**Study questions: a minibinder against an EthD family reductase**

The target, an EthD family reductase from a Rhodospirillaceae bacterium: MSENILVVLTNPVAGKEDEFNDWYSNIHIQEICQLSGFKSAQRFKLGDAQMGPGGAHGYLAIYEIDGDPAAALEALKAARPDLNMTDALDRDTTSVLTFGAITAKVTAS
The starting binder, a 73-residue minibinder: SEQAAQEAVQFIWSNFFRLLRTNLKKPPVRAARKAIKKLLKNASPAERKVILRVLRYLARNPRYRRVYRRIFG

The two are predicted to dock like this:
Amino acid sequence: MSENILVVLTNPVAGKEDEFNDWYSNIHIQEICQLSGFKSAQRFKLGDAQMGPGGAHGYLAIYEIDGDPAAALEALKAARPDLNMTDALDRDTTSVLTFGAITAKVTAS
Amino acid sequence: SEQAAQEAVQFIWSNFFRLLRTNLKKPPVRAARKAIKKLLKNASPAERKVILRVLRYLARNPRYRRVYRRIFG
């Protein structure tokens, strides 16, 4: 069970959403998931059902980190020159954060 | 379907990474070639379109090009 996650909130460049999703789902997430310290990845789109106004980001990627988050971030930084980075990603609104679990997973029964 | 297309994409990537990890040894290459060609043969038109886009990226990227050539070249 991963104790740490990387949370990436993103937006496509206006007019390039199809290109953004094609790149992210078919290329980017696949390459990141194989970096040292990463063990799984999943993408999410902002849903239509919300408790209030929508967020500032249309898309979310969650990666499970295996081991030290700092080491995983170093691996990502080192790999960045070799990653395929699309012009369809709005870098100005991209948010990248790590979080650590502070509870066991609670499931409904 | 979108789910089937995504599963096909993940299958392609897992084979490419496995071949990189095994340094293109002959039995894994032969197995991957057979499996990927079967996947392409059985893919719907929509799935094939996505698979081919991924394969084009892999063919053009220096990191993956050697694996691509062993499977298709």

The binder sits on a target surface built mostly from helices. These contribute D22, N26, I27, Q30, E31, Q34, A78, A79 and D82, while nearby loops add L35, L83 and N84. The surface mixes acidic residues (D22, E31, D82), amides (N26, Q30, N84, Q34) and small greasy patches (I27, L35, A78, A79, L83).

In the starting design, binder helix 1 lays V9 against N26, W13 against I27, Q30 and E31, and F17 against Q34. W13 also hydrogen-bonds to the backbone of N26. On helix 3, R53 forms a salt bridge with D22, and Y57 rests on I27, E31 and N84 while hydrogen-bonding to E31. On helix 4, Y64 packs against E31 and hydrogen-bonds to it.

All structures and binding effects here are computed from models; none has been tested in the laboratory. Each design is compared with the template, the best design so far, which starts as the sequence above.

1. The first design combines S14N, P62R and Y64W. In the template S14 (helix 1) and P62 (a loop) have no steady contact with the target, while Y64 packs on E31 and hydrogen-bonds to it. Is this variant predicted to bind the target more strongly? No, it is predicted to bind more weakly, so the template stays. N14 gains a hydrogen bond to Q34 and R62 a salt bridge with D82, but W64 keeps only the hydrogen bond to E31. The lost packing there may outweigh the gains.

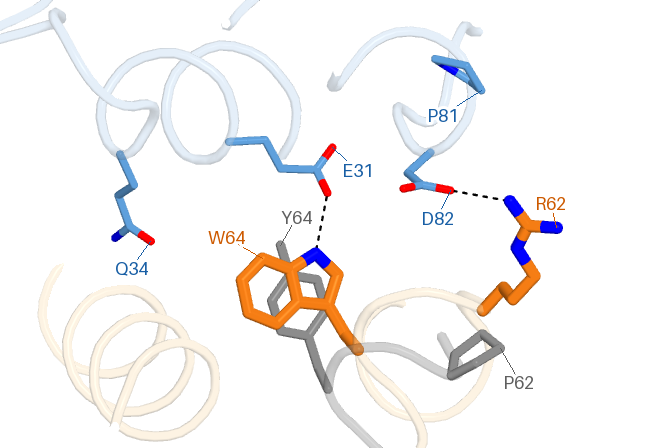
Old side chains in gray and new ones in orange for Y64W and P62R, with target residues E31, Q34, P81 and D82 in blue. Only one of the repeated predictions is pictured each time, with dashes for its possible hydrogen bonds; the description keeps to bonds found in a majority of the models.

2. S14N and P62R return, now with R53K. R53 packs on D22 and pairs with it in a salt bridge; S14 and P62 again start without steady contacts. Explain how this set changes binding to the target. It erodes binding, according to the model, and the template is kept. K53 holds the salt bridge but loses the packing, N14 only grazes Q34, and R62 finds no steady partner. Lysine's slimmer end may cover D22 less well than arginine's broad one.

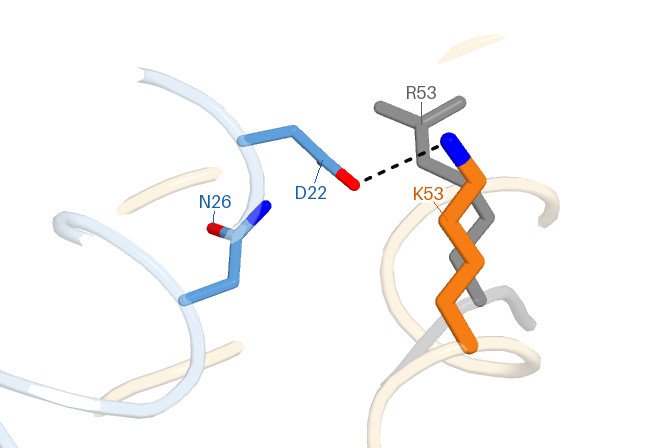
R53K, shown with target residues D22 and N26.

3. The next set is S14N, K26E and Y64W. K26, on helix 2, has no steady target contact, nor does S14; Y64 has its packing and hydrogen bond at E31. Does the set leave binding intact? No, it is predicted to impair binding, and nothing is carried forward. N14 makes slight contact with Q34, E26 touches nothing, and W64 retains the hydrogen bond to E31 without the packing. That loss is a plausible cause, though the charge reversal at 26 cannot be excluded.

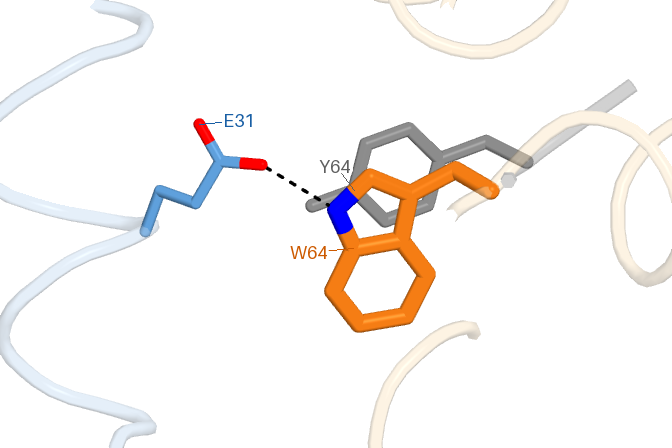
Y64W, shown with target residue E31.

4. Before I put F17G, K38E and R53K on the order sheet, tell me: do they hurt binding to the target? F17 lies against Q34, R53 packs on and pairs with D22, and K38 on helix 2 touches nothing steadily. Yes, binding is expected to suffer, and the template stands. G17 scarcely reaches Q34, and K53 keeps its salt bridge but not its packing. W13 picks up Q34, perhaps because glycine leaves room, yet this does not make up the difference.

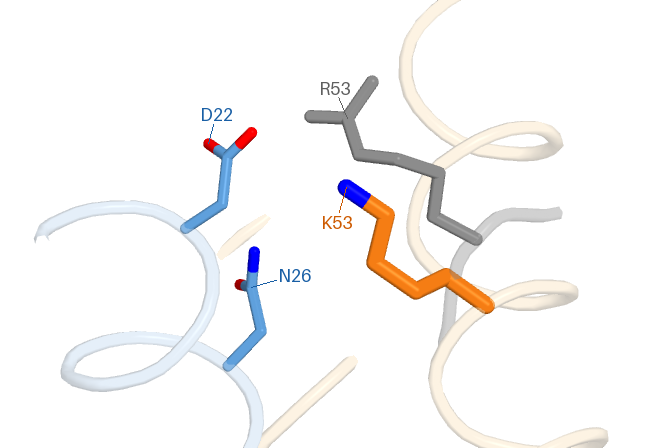
R53K, shown with target residues D22 and N26.

5. Here F17D, P28L and L52R come together. F17 packs on Q34; P28 (helix 2) and L52 (helix 3) make no steady target contact. Tag the variant with one of: better, worse, tie. Worse, and by a large predicted margin, so the template is unchanged. The model no longer settles on a reliable placement, so no new contacts can be read. One possible reason is that aspartate puts a negative charge where a greasy ring had been, near the acidic E31.

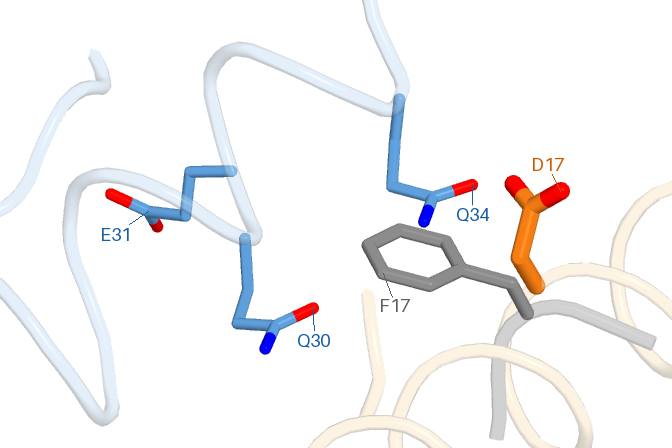
F17D, shown with target residues Q30, E31 and Q34.

6. For a report that needs a short answer: what is the expected effect of F17P, R21F and V50I on binding? F17 packs on Q34, R21 further along helix 1 brushes the same residue, and V50 on helix 3 lightly meets N26. The set is expected to diminish binding strongly, and the template remains. Again the binder's position on the target is uncertain. Proline fits poorly inside a helix, so F17P may disturb helix 1, but the three substitutions are not separated.

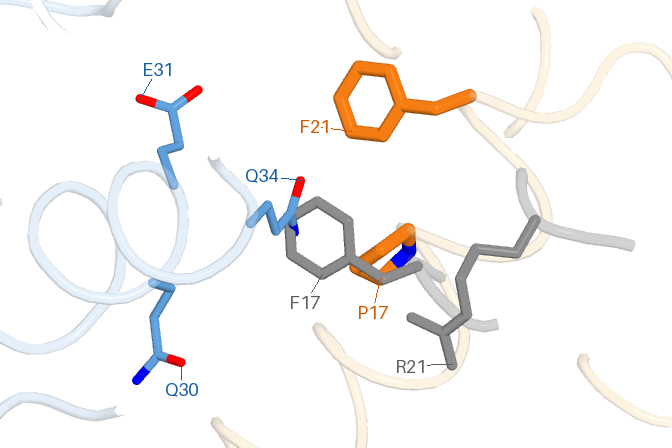
F17P and R21F, shown with target residues Q30, E31 and Q34.

7. Now consider R21A, R53K and R63A. R21 skims Q34, R53 packs on D22 and forms a salt bridge with it, and R63, in a loop, lightly touches D82. Is this variant predicted to bind the target more strongly? No, it is predicted to bind far more weakly, and the template is retained. The modeled pose is unreliable. Two positive charges disappear beside a surface carrying several acidic residues, which probably weakens the attraction.

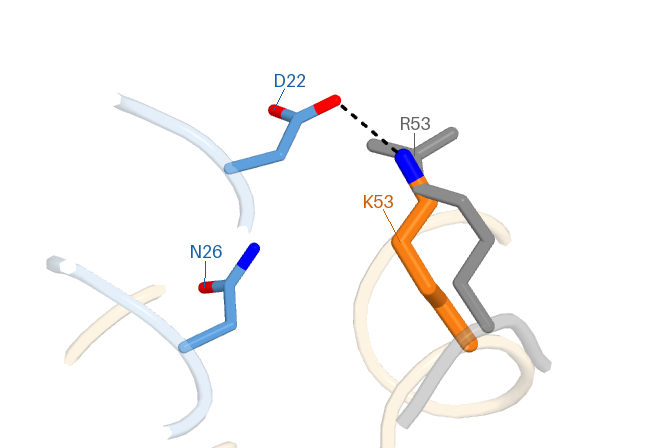
R53K, shown with target residues D22 and N26.

8. This design carries F17N, R53N and Y64H, altering three contacting residues: F17 on Q34, R53 on D22, and Y64 on E31. Explain how the set changes binding. It is predicted to erode binding badly, leaving the template in place. No dependable placement emerges, so the new side chains' contacts are unknown. Asparagine at 53 has no charge to pair with D22, a likely part of the loss.

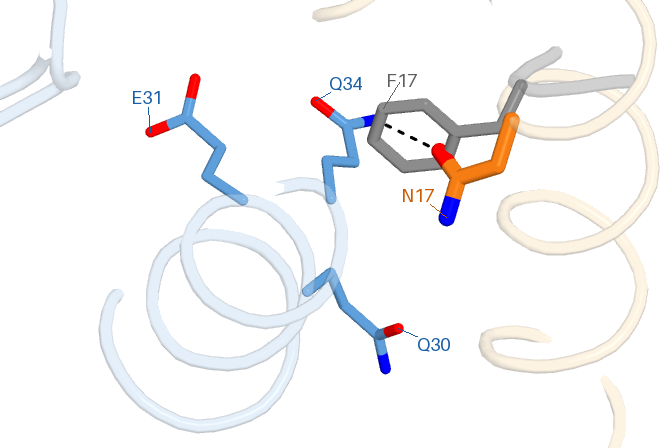
F17N, shown with target residues Q30, E31 and Q34.

9. With Q6S, R53N and Y64R, does binding stay intact? Q6 on helix 1 lightly touches S25, N26 and Q30; R53 pairs with D22; Y64 packs on and hydrogen-bonds to E31. No, the model has binding impaired, and the template holds. R64 forms a salt bridge with E31, but S6 loses its contacts, N53 hardly meets D22, and the whole binder shifts. Gaining one charge pair at 64 seems not to repay losing the one at 53.

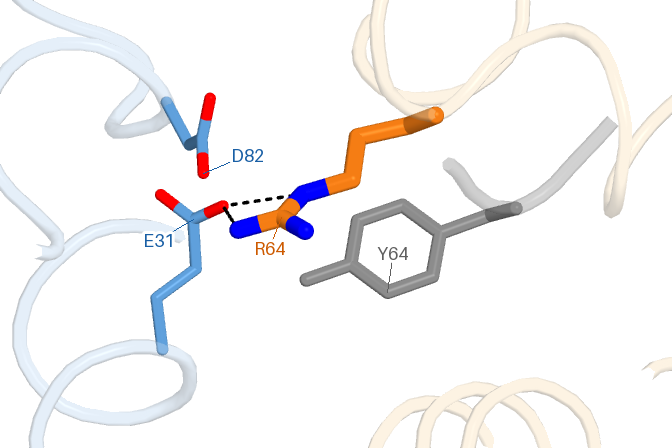
Y64R, shown with target residues E31 and D82.

10. Before K37L and Y64W go on the order sheet: do they hurt binding? K37, on helix 2, has no steady target contact, and Y64 has its usual packing and hydrogen bond at E31. Yes, binding is predicted to suffer, so neither is kept. L37 still touches nothing, while W64 holds the hydrogen bond to E31 and drops the packing. The weaker fit at 64 is the likelier cause.

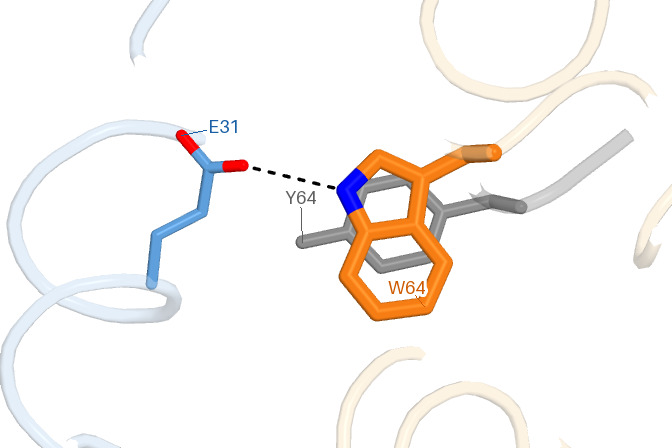
Y64W, shown with target residue E31.

11. F17H, Y57D and Y64K replace three aromatic residues at once. F17 packs on Q34, Y57 packs on I27, E31 and N84 and hydrogen-bonds to E31, and Y64 also packs on and hydrogen-bonds to E31. Better, worse or tie? Worse, by a wide computed margin; the template survives. The model gives no trustworthy pose. Aspartate at 57 would bring a negative charge toward the like-charged E31, which probably repels it.

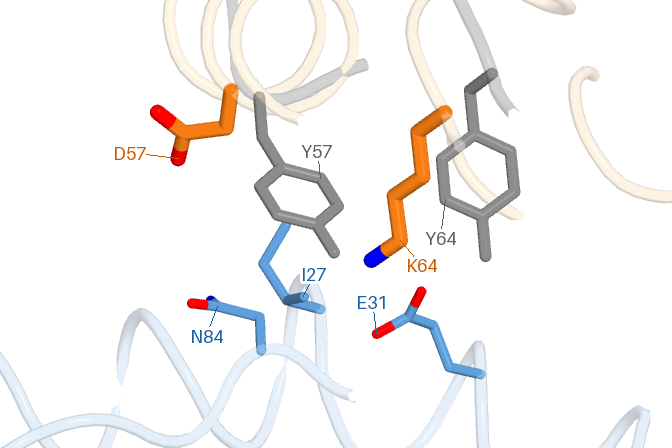
Y57D and Y64K laid onto the earlier design's pose, with target residues I27, E31 and N84.

12. What is the expected effect of K37L with V50A on binding, in a short answer for a report? K37 has no steady target contact, and V50 only lightly touches N26. The pair is expected to have no real effect, and the template is left as it was. A50 still meets N26 lightly, L37 touches nothing, and R53 adds packing on I27. With so little contact at either position to begin with, a small change is unsurprising.

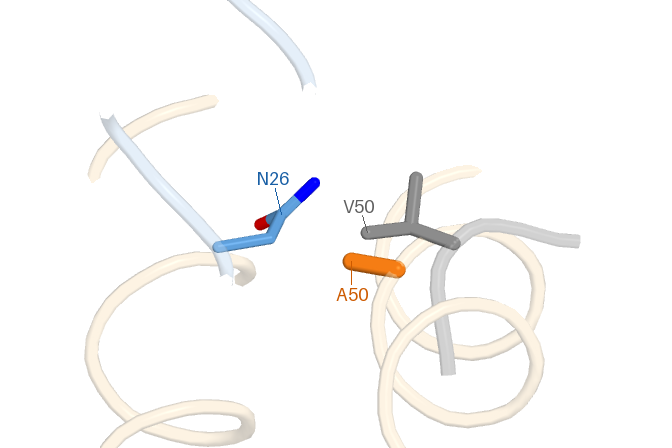
V50A, shown with target residue N26.

13. F17G, N23G and Y64W are combined next. F17 packs on Q34, N23 sits in a loop without steady contact, and Y64 packs on and hydrogen-bonds to E31. Is this variant predicted to bind the target more strongly? Yes, it appears stronger in the model, and all three substitutions enter the template. W64 now packs on both E31 and Q34 and keeps its hydrogen bond to E31; N61 gains one to the backbone of D82. Removing the F17 ring may free space at Q34 for the tryptophan, but the set is not dissected.

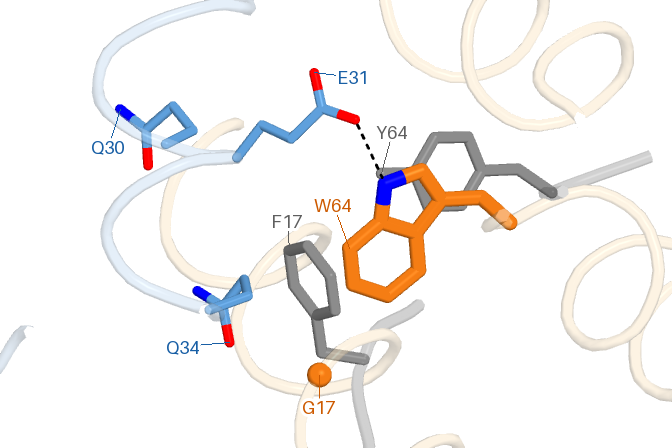
Y64W and F17G, shown with target residues Q30, E31 and Q34.

14. On this new template, W13H, S14Y and R53K are tried. W13 packs on I27, Q30 and E31 and hydrogen-bonds to the backbone of N26; S14 brushes Q34; R53 packs on and pairs with D22. How does the set change binding? It is predicted to erode it severely, so the template is unchanged. H13 keeps the hydrogen bond but loses E31, and V54 no longer packs on N26. R21 and R63 gain contacts with Q34 and D82. Histidine's smaller ring probably fills less of the site.

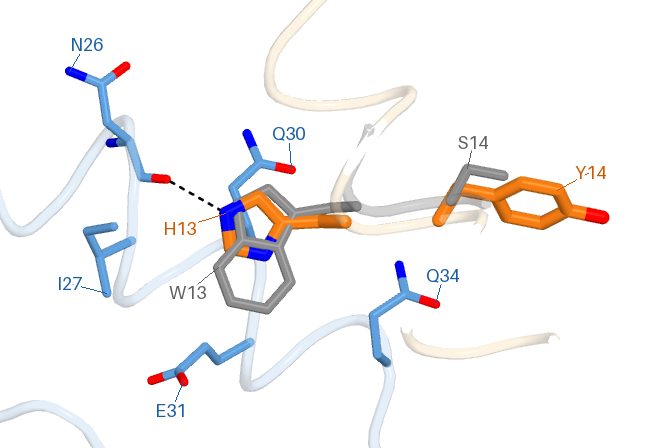
W13H and S14Y, shown with target residues N26, I27, Q30, E31 and Q34.

15. Does the trio R53F, Y57F and R63H leave binding intact? R53 packs on and pairs with D22, Y57 packs on I27, E31 and N84 with a hydrogen bond to E31, and R63 lightly touches E31, L35, A79 and D82. No, binding is predicted to be greatly impaired, and the template stays. No reliable pose results. Phenylalanine offers D22 no charge at 53 and lacks the hydroxyl that tyrosine has at 57, so polar pairings are probably lost.

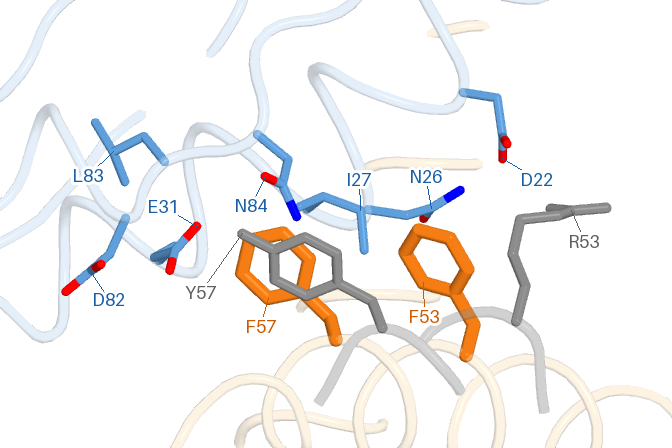
Y57F and R53F laid onto the earlier design's pose, with target residues D22, N26, I27, E31, D82, L83 and N84.

16. S14N and P62R come back, this time without other changes. In the current template S14 lightly touches Q34 and P62 lightly touches D82. Before they go on the order sheet, do they hurt binding? No, they are predicted to help, and both join the template. N14 hydrogen-bonds to Q34, and R62 forms a salt bridge with D82. An amide facing an amide and a positive charge facing a negative one are sensible matches, though the pair's separate shares are unknown.

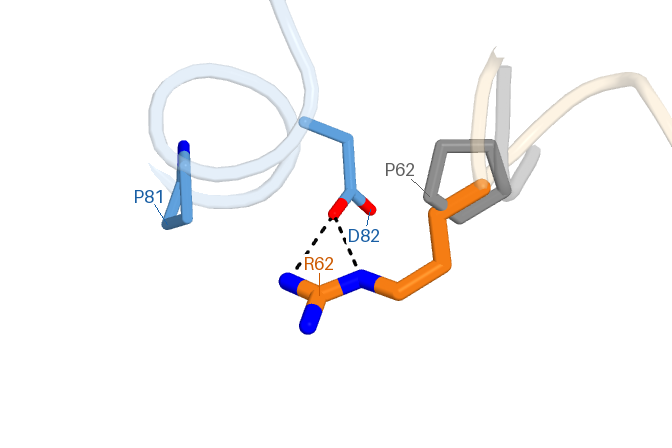
P62R, shown with target residues P81 and D82.

17. Take E2K, P28L and R53K. E2, near the start of helix 1, and P28 have no steady target contact, while R53 packs on D22 and forms a salt bridge with it. Better, worse or tie? Better, by prediction, and all three are carried forward. Yet K53 now only grazes D22, and K2 and L28 touch nothing steadily. The contacts do not explain this gain, and no single substitution can claim it.

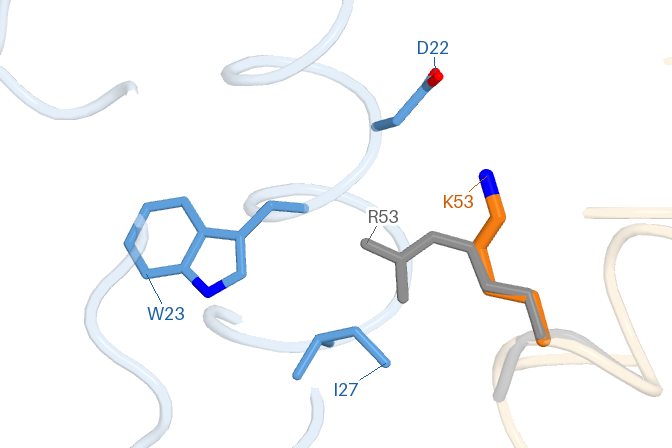
R53K, shown with target residues D22, W23 and I27.

18. The next design makes Q3A on helix 1 and K38E on helix 2, neither at a residue with steady target contact. What is their expected effect on binding? They are expected to have no appreciable effect, so the template is not updated. A3 and E38 remain without target contacts, which fits the flat prediction.

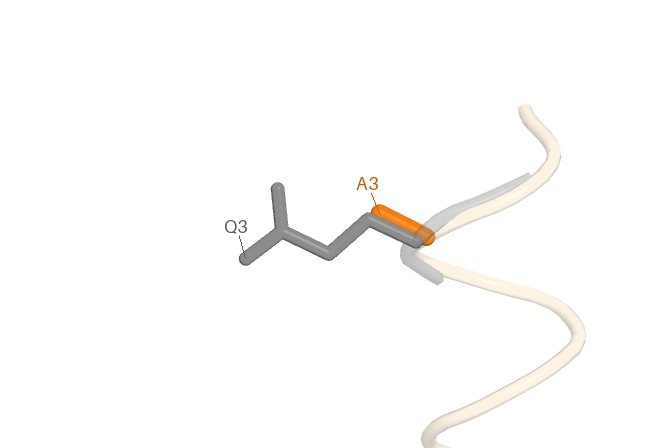
Q3A, with no target residue close enough to be drawn.

19. Finally, V50L and R63Y. V50 lightly touches N26, and R63 packs on A79. Is this variant predicted to bind the target more strongly? No, it appears weaker in the model, and the template stands. L50 packs more fully on N26, and Y63 packs on L35 in place of A79. Tyrosine lacks arginine's positive charge, which may matter near E31 and D82.

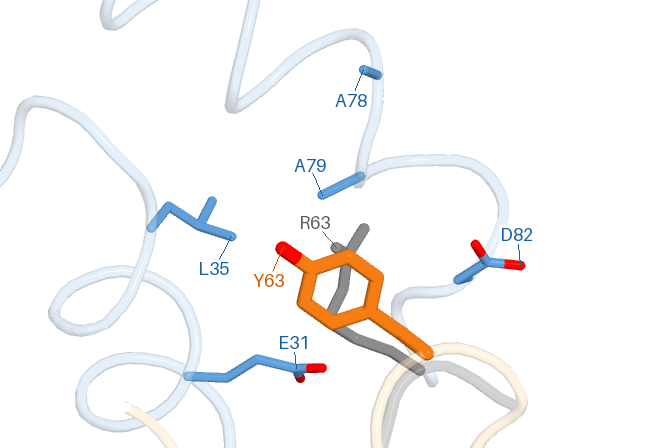
R63Y, shown with target residues E31, L35, A78, A79 and D82.

The best design overall is therefore the template after the seventeenth question, carrying E2K, S14N, F17G, N23G, P28L, R53K, P62R and Y64W: SKQAAQEAVQFIWNNFGRLLRTGLKKPLVRAARKAIKKLLKNASPAERKVILKVLRYLARNRRWRRVYRRIFG

It is predicted to bind far more strongly than the starting design, with a confidently modeled interface.

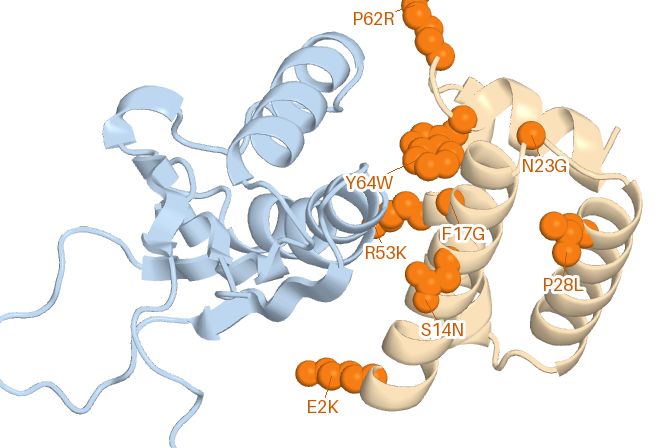
The whole final complex, with the target in pale blue, the binder in pale orange, and side chains that differ from the start as orange spheres.

What does this target want from a binder? The predictions favor a large aromatic at 13, set against I27, Q30 and E31 and able to hydrogen-bond to the backbone of N26; the one replacement, histidine, appears in a set that fares much worse. They also favor tyrosine at 57, which combines packing on I27, E31 and N84 with hydrogen bonds. Aspartate and phenylalanine there both belong to strongly losing sets. V9 and V54 supply nonpolar contact with N26, but neither was varied.

Around Q34, positions 14, 17 and 64 seem to work together. Tryptophan at 64 loses in three sets that start from Y64, then appears in a winning set with glycine at 17, where it packs on both E31 and Q34. Glycine at 17 is not a sure gain alone, since it also appears in a losing set. Aspartate, asparagine, histidine and proline at 17 all occur in strongly losing sets. Asparagine at 14 pays off in the later template, not in the earlier one.

Near the acidic residues, positive charge is the safer choice. Arginine at 62 can pair with D82, though its benefit also depends on context. Arginine at 63 is best kept, since alanine, histidine and tyrosine all accompany losses. At 53, asparagine and phenylalanine appear only in losing sets; lysine loses in several but belongs to the final design, so its value remains unsettled. Positions far from the target, such as 3 and 38, offer little to gain. The broader lesson is that a substitution should be judged again whenever its neighbors change.